Q: The target is a PCP reductase family protein from an Omnitrophica bacterium: MTDSPKVNADFPWDSDAAAKFQEMLRRMPVFARPMAERPVARKAEQLAVAGGQSAVSVRYLIDAFFEVTPFGFHGPMMTDMEAVGLDYRSFGHPRDYTRG

The starting binder is a nanobody, numbered sequentially along its chain: QVQLVESGGGLVQAGGSLRLSCAASERISSFPAMGWFRQAPGKEREFVAAIFNSGGITDYADSVKGRFTISRDNNKNTISLQMNSLKPEDTAVYYCAAFEPRDGGTFADLRVHWGQGTQVTVSS

The two are predicted to dock like this:
């Protein structure tokens, strides 16, 4: 019997957010997918709950990726986000191309 | 080009502890992520634990959560895996891994550097 605290174990996801998350994971090598899957999902659910939401939308998936992903991987992450149609700029995450 | 050398493996009875270390030939702060994977005979290499260079974020496979702890020591240029409450099913070769992006790449293009592995055998 586990005593782990249940933090949103069955928290729902918008279908488009779930699909985009799976597309992002499929772009990673299979062995590396576990390194992202749980931490990103956990963070996305936490952010949605903190925002008073009843499900994980694309906004919270994107925010979670930015919070969890090490900075050195933000370039590859954003390139993959563009490829799968996650519009991170519309949610306040500018790509640093304008900084010199 | 980076060399990763694991140490600390061995034979231990169930319920025992071991501490694995991974020494790197380059500064570990250069890698956005590092971690431990393991491979038992006849099985695929599976994720055990990861540590990210920003935010101190760690993650663990469900099978080891609460028993294993990954840590970083920038002064010794190592990552470590403290393994407590060991079980026979933890028997495997444990590999250190370092992850870095390729210039202009995607997650599919990330570069992975593997150590040669260290054997952990847990007897019942």

A: The structures and binding outcomes here are all computed, not measured.

Q: The first round makes Phe99→Pro, Gly105→Ser and Val112→Ile in the binder's CDR3 loop. What happens?

A: The result is a large predicted loss, so the starting design remains the template, the best design so far. In it, binder Phe99 rests against target Phe31, Met35 and Phe73, Val112 also meets Phe31, and Gly105 only grazes the target. The variant cannot be placed on the target with confidence, and no single substitution can be blamed.

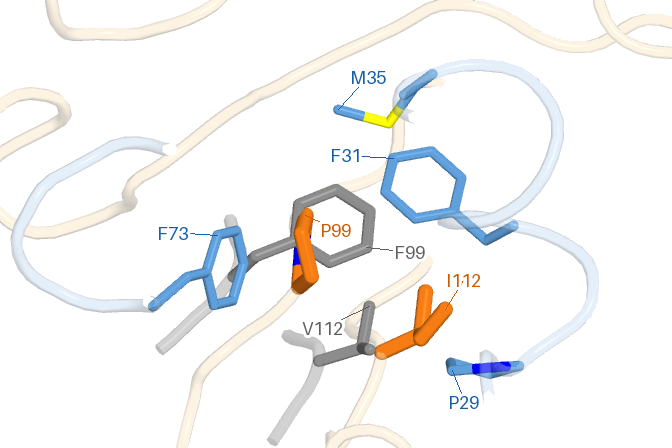
Phe99→Pro and Val112→Ile, with old side chains in gray, new ones in orange, and target Pro29, Phe31, Met35 and Phe73 in blue. Each close-up shows one of several predicted models, with close polar atoms joined by dashes; the description keeps to bonds found in a majority of the models.

Q: What about Pro101→Ala, also in CDR3?

A: That is a predicted gain, and it joins the template. The proline lies against target Phe73, whereas the alanine meets target Pro76. Phe73 also gains contact with binder Ala33 and loses binder Phe99 and Phe107. Removing the rigid proline ring may let the loop settle more comfortably.

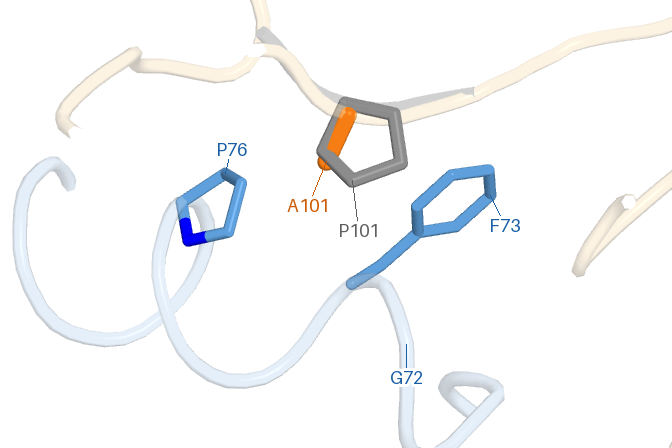
Pro101→Ala beside target Gly72, Phe73 and Pro76.

Q: How does Phe107→Ile fare, further along that loop?

A: It is predicted to bind much more weakly than the template. Phe107 nestles among target Met24, Met28, Pro76, Met77 and Asp80, with a backbone hydrogen bond to Asp80. Isoleucine keeps that bond but loses the packing with Met24 and Asp80. A shorter, branched side chain probably fills this methionine-rich site less well than a flat ring.

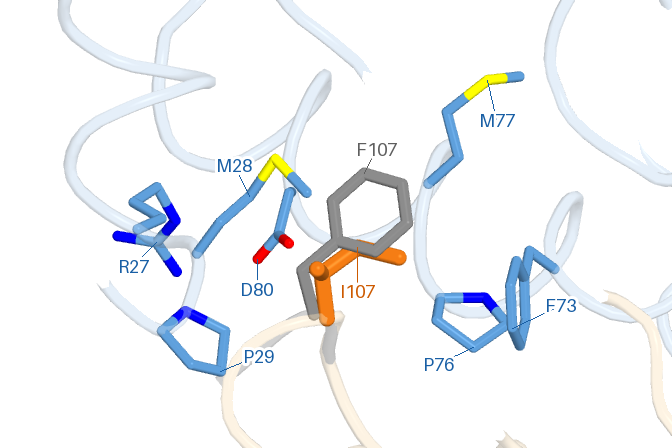
Phe107→Ile among target Met28, Pro76, Met77 and Asp80.

Q: And Phe107→Arg?

A: This too is expected to hurt badly, so phenylalanine stays. Arginine reaches the same target residues, adding a hydrogen bond to the Met24 backbone and a salt bridge with Asp80, while binder Thr106 loses touch with Asp80. The new bonds may not repay the cost of burying a charge among methionines.

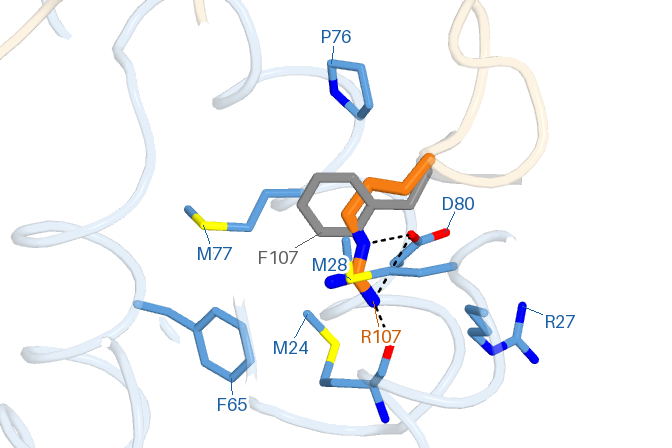
Phe107→Arg with target Met24, Met28, Met77 and Asp80.

Q: What does Thr106→Pro do next door?

A: It brings a predicted loss and is dropped. Threonine leans on target Asp80, but proline only brushes that area, and binder Phe107 loses its contact with target Met24. Proline restricts the backbone, which could shift its neighbour.

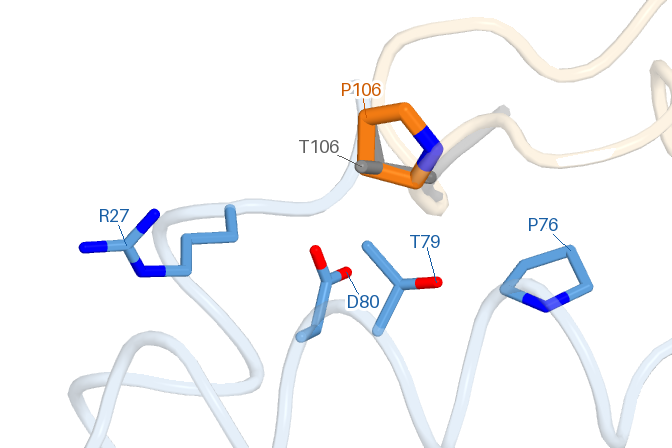
Thr106→Pro near target Arg27, Pro76, Thr79 and Asp80.

Q: In CDR2, what comes of Phe52→Trp?

A: The variant is predicted to bind more weakly, leaving the template unchanged. Phenylalanine sits against target Pro70. Tryptophan keeps that contact, reaches target Met35 and forms a hydrogen bond to the backbone of target Val68. These added contacts do not explain the loss.

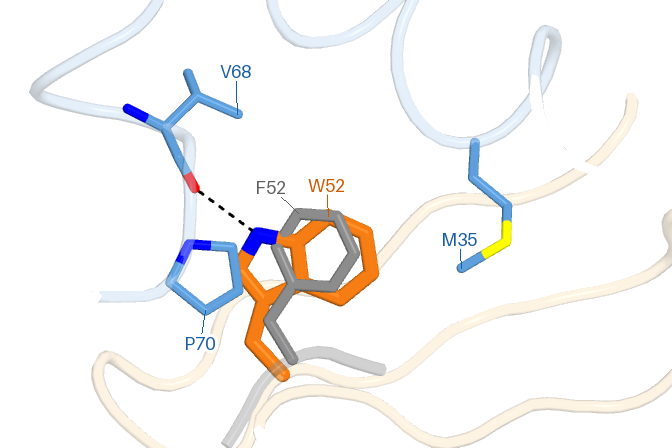
Phe52→Trp alongside target Met35, Val68 and Pro70.

Q: Suppose a round combines Ala50→Leu in CDR2 with Gly105→Tyr and Phe107→Tyr in CDR3?

A: Together they give a large predicted loss, and none is kept. In the template, Ala50 touches target Met35, Gly105 skims the surface and Phe107 fills its methionine-rich site. No reliable arrangement emerges for the variant. Every substitution adds bulk, so crowding is plausible, but their effects cannot be separated.

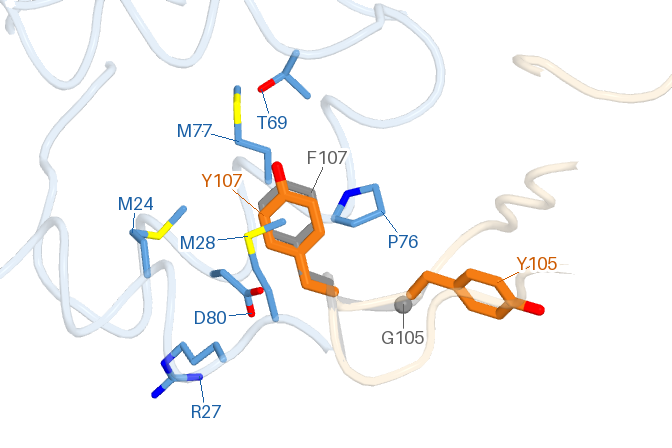
Phe107→Tyr and Gly105→Tyr with target Met24, Met28, Pro76, Met77 and Asp80.

Q: How about Thr106→Val?

A: It is expected to hurt a great deal, and threonine stays. Valine preserves the contact with target Asp80 and adds target Thr79, so lost packing is not the explanation. It has nearly threonine's shape, with a methyl in place of the hydroxyl, which suggests that the polar group matters beside the acidic Asp80.

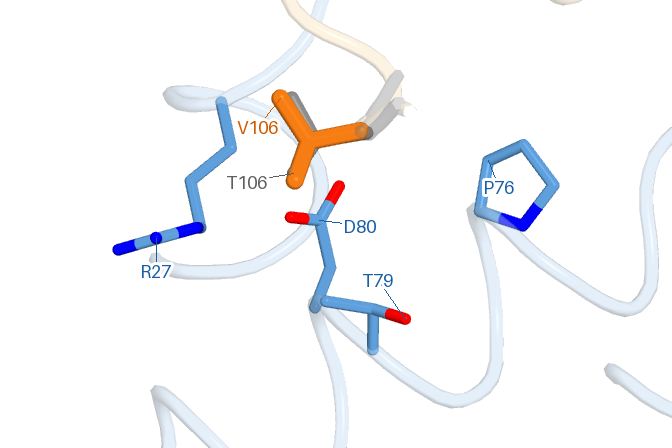
Thr106→Val next to target Pro76, Thr79 and Asp80.

Q: What is the effect of Pro32→Ala in CDR1?

A: Predicted binding is far weaker, so the template keeps its proline. That ring fits against target Pro70, Gly72 and Phe73, and with alanine the binder's placement becomes uncertain. Proline may supply both a nonpolar surface and a loop shape suited to this patch.

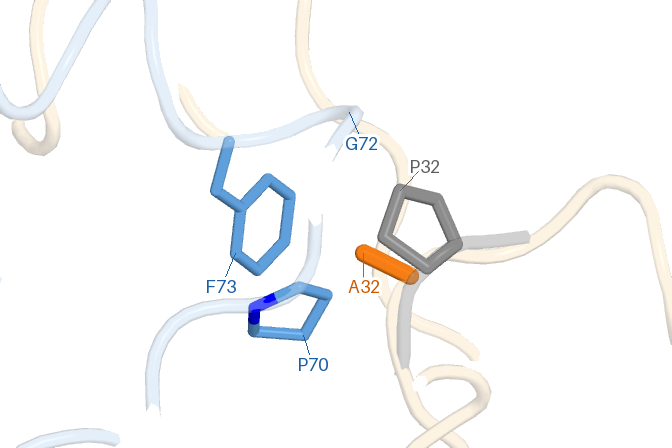
Pro32→Ala facing target Pro70, Gly72 and Phe73.

Q: Back in CDR3, what does Thr106→Phe give?

A: A large predicted loss rules it out. Where threonine meets target Asp80, there is no trustworthy model of what phenylalanine does. A big nonpolar ring is presumably a poor neighbour for that charged side chain.

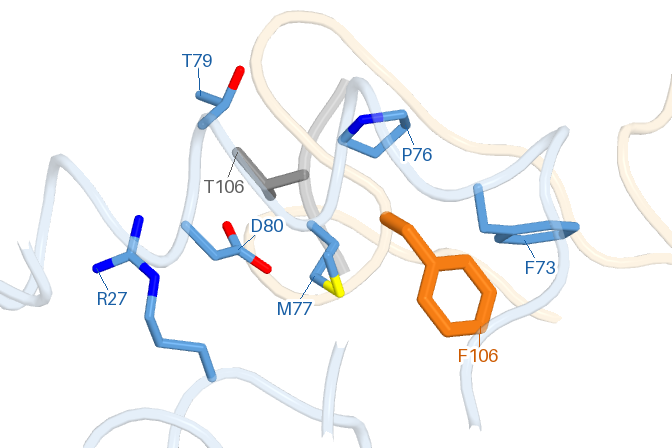
Thr106→Phe amid target Arg27, Pro76, Thr79 and Asp80.

Q: And Thr106→Leu?

A: This is also predicted to bind far more weakly and is set aside. Again the complex is too uncertain to show what replaces the contact with target Asp80. Proline, valine, phenylalanine and leucine differ in shape but all lack threonine's hydroxyl, a likely common reason for their losses.

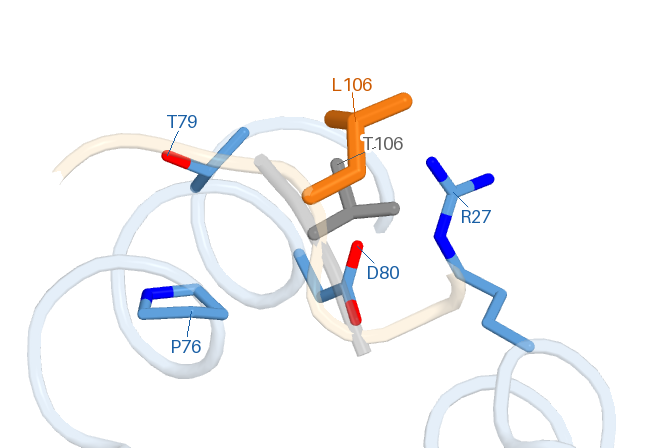
Thr106→Leu shown with target Arg27, Pro76, Thr79 and Asp80.

Q: What follows from Gly105→Met?

A: The predicted loss is large, and glycine remains. Both residues only skim target Pro76 and Thr79, with methionine also near target Gly75. Elsewhere, binder Phe99 gains target Phe73, but binder Ile57 and Phe107 lose target Val68 and Met24, respectively. The new side chain seems to disturb the fit while adding little of its own.

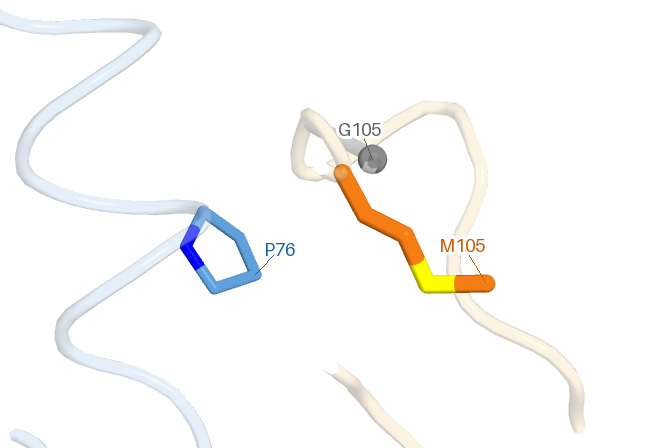
Gly105→Met close to target Pro76.

Q: How does Ser54→Phe in CDR2 turn out?

A: It is expected to hurt and is not carried forward. Serine lies at the fringe of target Pro70 and Phe71, while phenylalanine settles against Phe71. Pairing aromatic rings is often favorable, so the contacts leave this result unexplained.

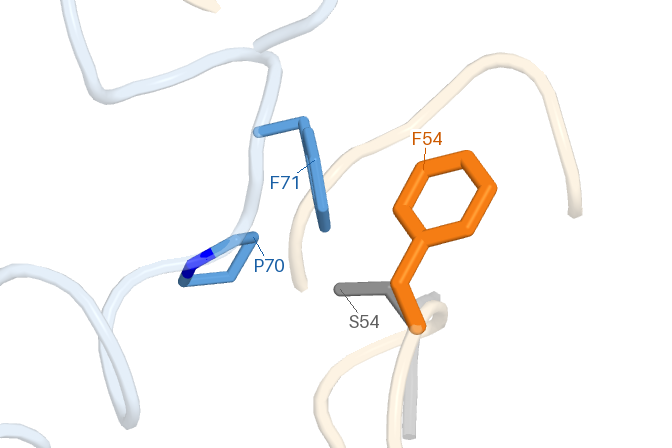
Ser54→Phe opposite target Pro70 and Phe71.

Q: What about Leu110→Ile in CDR3?

A: This variant is predicted to bind more tightly and becomes the template, with Ala101 retained. Leucine contacts target Phe73, and isoleucine reaches target Pro29 as well. Binder Arg45 and Phe99 pick up target Phe31 and Ala32, respectively, while binder Ala101 and Val112 give up target Pro76 and Phe31. Branching closer to the backbone may suit this nonpolar surface better.

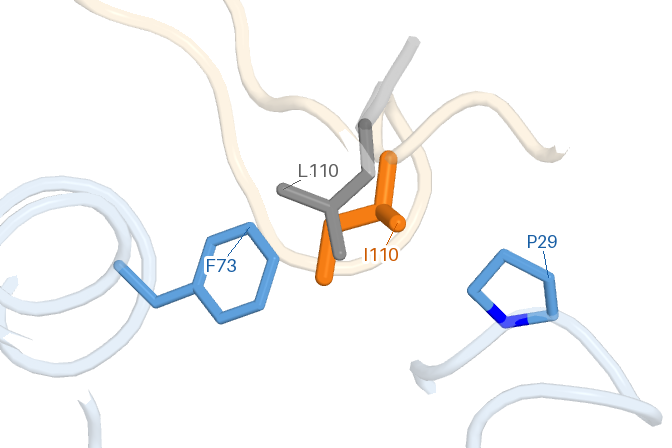
Leu110→Ile with target Pro29 and Phe73.

Q: On that template, what does Gly105→Gln do?

A: It produces a large predicted loss and is discarded. Like glycine, glutamine hardly engages target Gly75, Pro76 or Thr79. Contacts shift elsewhere: binder Val112 replaces Arg45 on target Phe31, binder Phe99 trades target Ala32 for Phe73, and binder Pro32 loses target Pro70. A changed loop shape could be responsible.

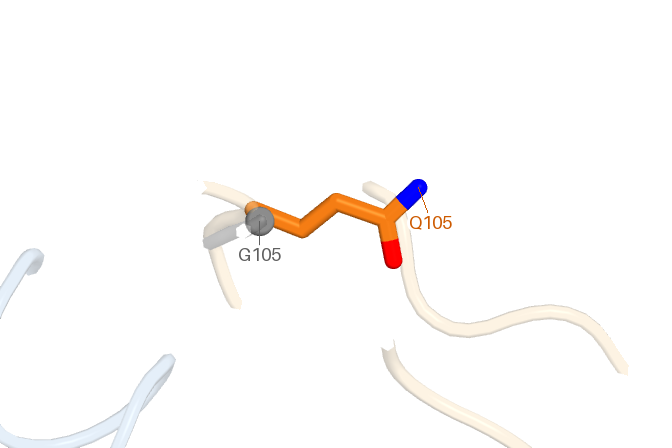
Gly105→Gln, with no target residue near enough to be drawn.

Q: And Gly105→Asp?

A: Much weaker binding is predicted here too, so glycine stays. Aspartate remains at the margin of the interface, while binder Ile110 loses target Pro29 and binder Phe99 loses target Ala32, among other shifts. Since nonpolar, polar and charged replacements all fare badly, the loop probably depends on glycine's backbone freedom.

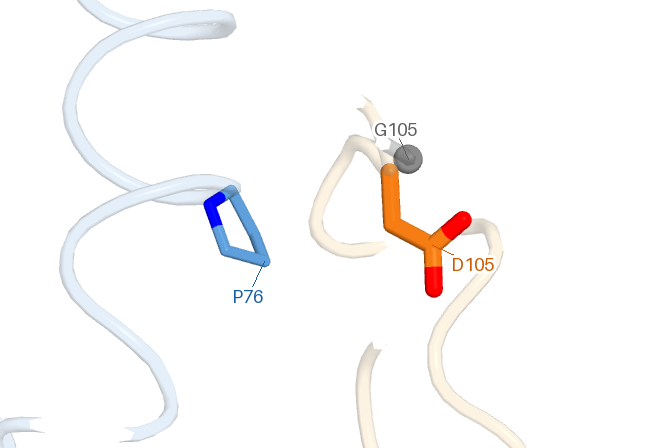
Gly105→Asp in the vicinity of target Pro76.

Q: What happens in a round with Asp59→Asn in CDR2, plus Phe99→Leu and Glu100→Ser in CDR3?

A: The combination is expected to help, and all three enter the template. Asn59 gives up aspartate's salt bridge with target Arg42, keeps contact with target Pro39 and gains a hydrogen bond to the backbone of target Pro34. Leu99 stays on target Phe31 and Met35 and exchanges Ala32 for Phe73. Ser100, like the glutamate, scarcely meets Phe73. Target Phe31 also gains binder Ile110 and Val112 in place of Arg45 and Trp114. Better nonpolar packing may contribute, but no substitution can take the credit alone.

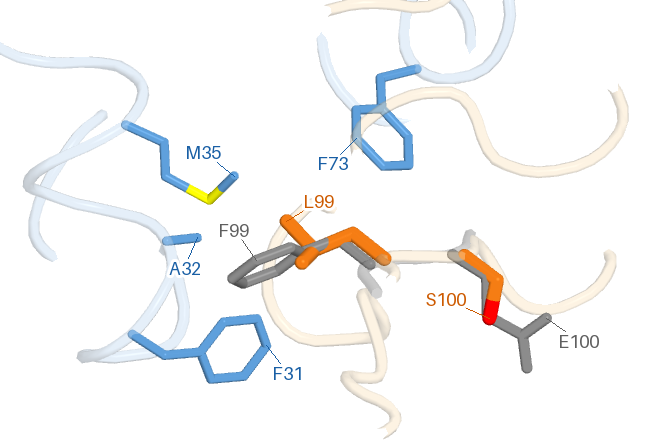
Phe99→Leu and Glu100→Ser near target Phe31, Ala32, Met35 and Phe73.

Q: How do Leu99→Ile, Ser100→Phe and Phe107→Ile fare together in CDR3?

A: They amount to a large predicted loss, and the template stands. Positions 99 and 100 keep the same target neighbours. Ile107 loses target Met77 and gains Arg27, and binder Ile110 loses target Phe31. Phe107→Ile is a reasonable suspect given its earlier result alone, though the other substitutions may contribute.

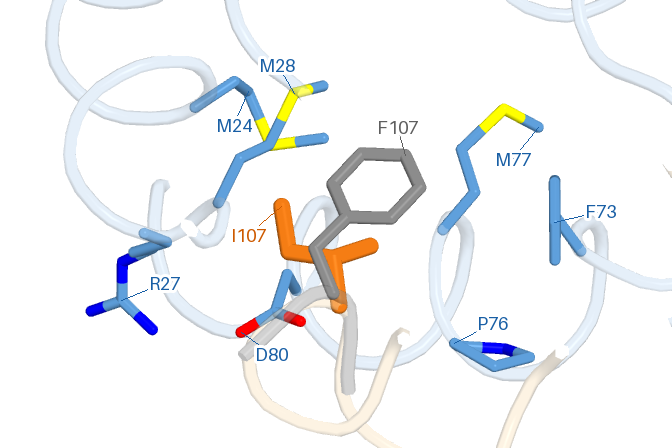
Phe107→Ile beside target Met24, Arg27, Met28, Met77 and Asp80.

Q: Which design comes out best overall?

A: It carries Asp59→Asn, Phe99→Leu, Glu100→Ser, Pro101→Ala and Leu110→Ile. Its interface is modelled with confidence, and it is predicted to bind far more tightly than the starting design.

Its sequence is: QVQLVESGGGLVQAGGSLRLSCAASERISSFPAMGWFRQAPGKEREFVAAIFNSGGITNYADSVKGRFTISRDNNKNTISLQMNSLKPEDTAVYYCAALSARDGGTFADIRVHWGQGTQVTVSS

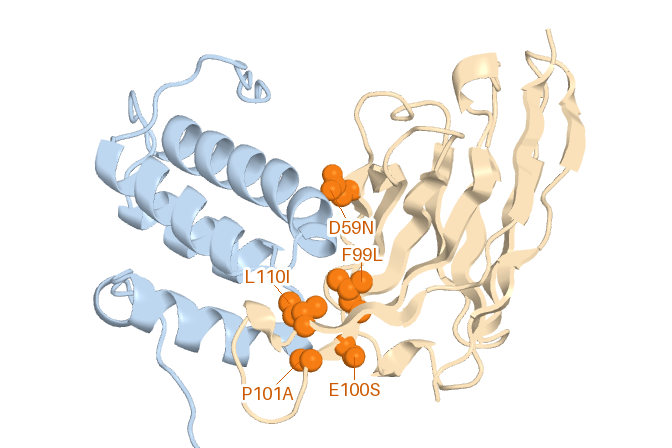
The whole final complex, with the target in pale blue, the binder in pale orange and side chains that differ from the start as orange spheres.

Q: What does this target want from a binder?

A: The predictions favor a closely fitted nonpolar surface over target Phe31, Met35 and Phe73. The binder supplies it with Leu99, Ala101, Ile110 and Val112 in CDR3, Ala50 in CDR2, and framework Phe37 and Phe47. Binder Pro32, Phe52 and Ile57 cover the patch around target Val68 and Pro70, and a phenylalanine ring at binder position 107 suits the site formed by target Met24, Met28 and Met77.

Polar contacts complete the modelled interface. Binder Asn59 bonds to the backbone of target Pro34, binder Asp62 pairs with target Arg38, and the backbones of binder Phe107 and Ala108 bond to target Asp80 and Arg27, respectively. The predictions also favor a flexible glycine at binder position 105 and a small, hydroxyl-bearing threonine at 106.

They disfavor a side chain at 105, nonpolar replacements at 106, isoleucine or arginine at 107, and trimming Pro32 to alanine. Larger aromatic residues at binder positions 52 and 54 add contacts yet are expected to hurt, so fit appears to matter more to this target than bulk.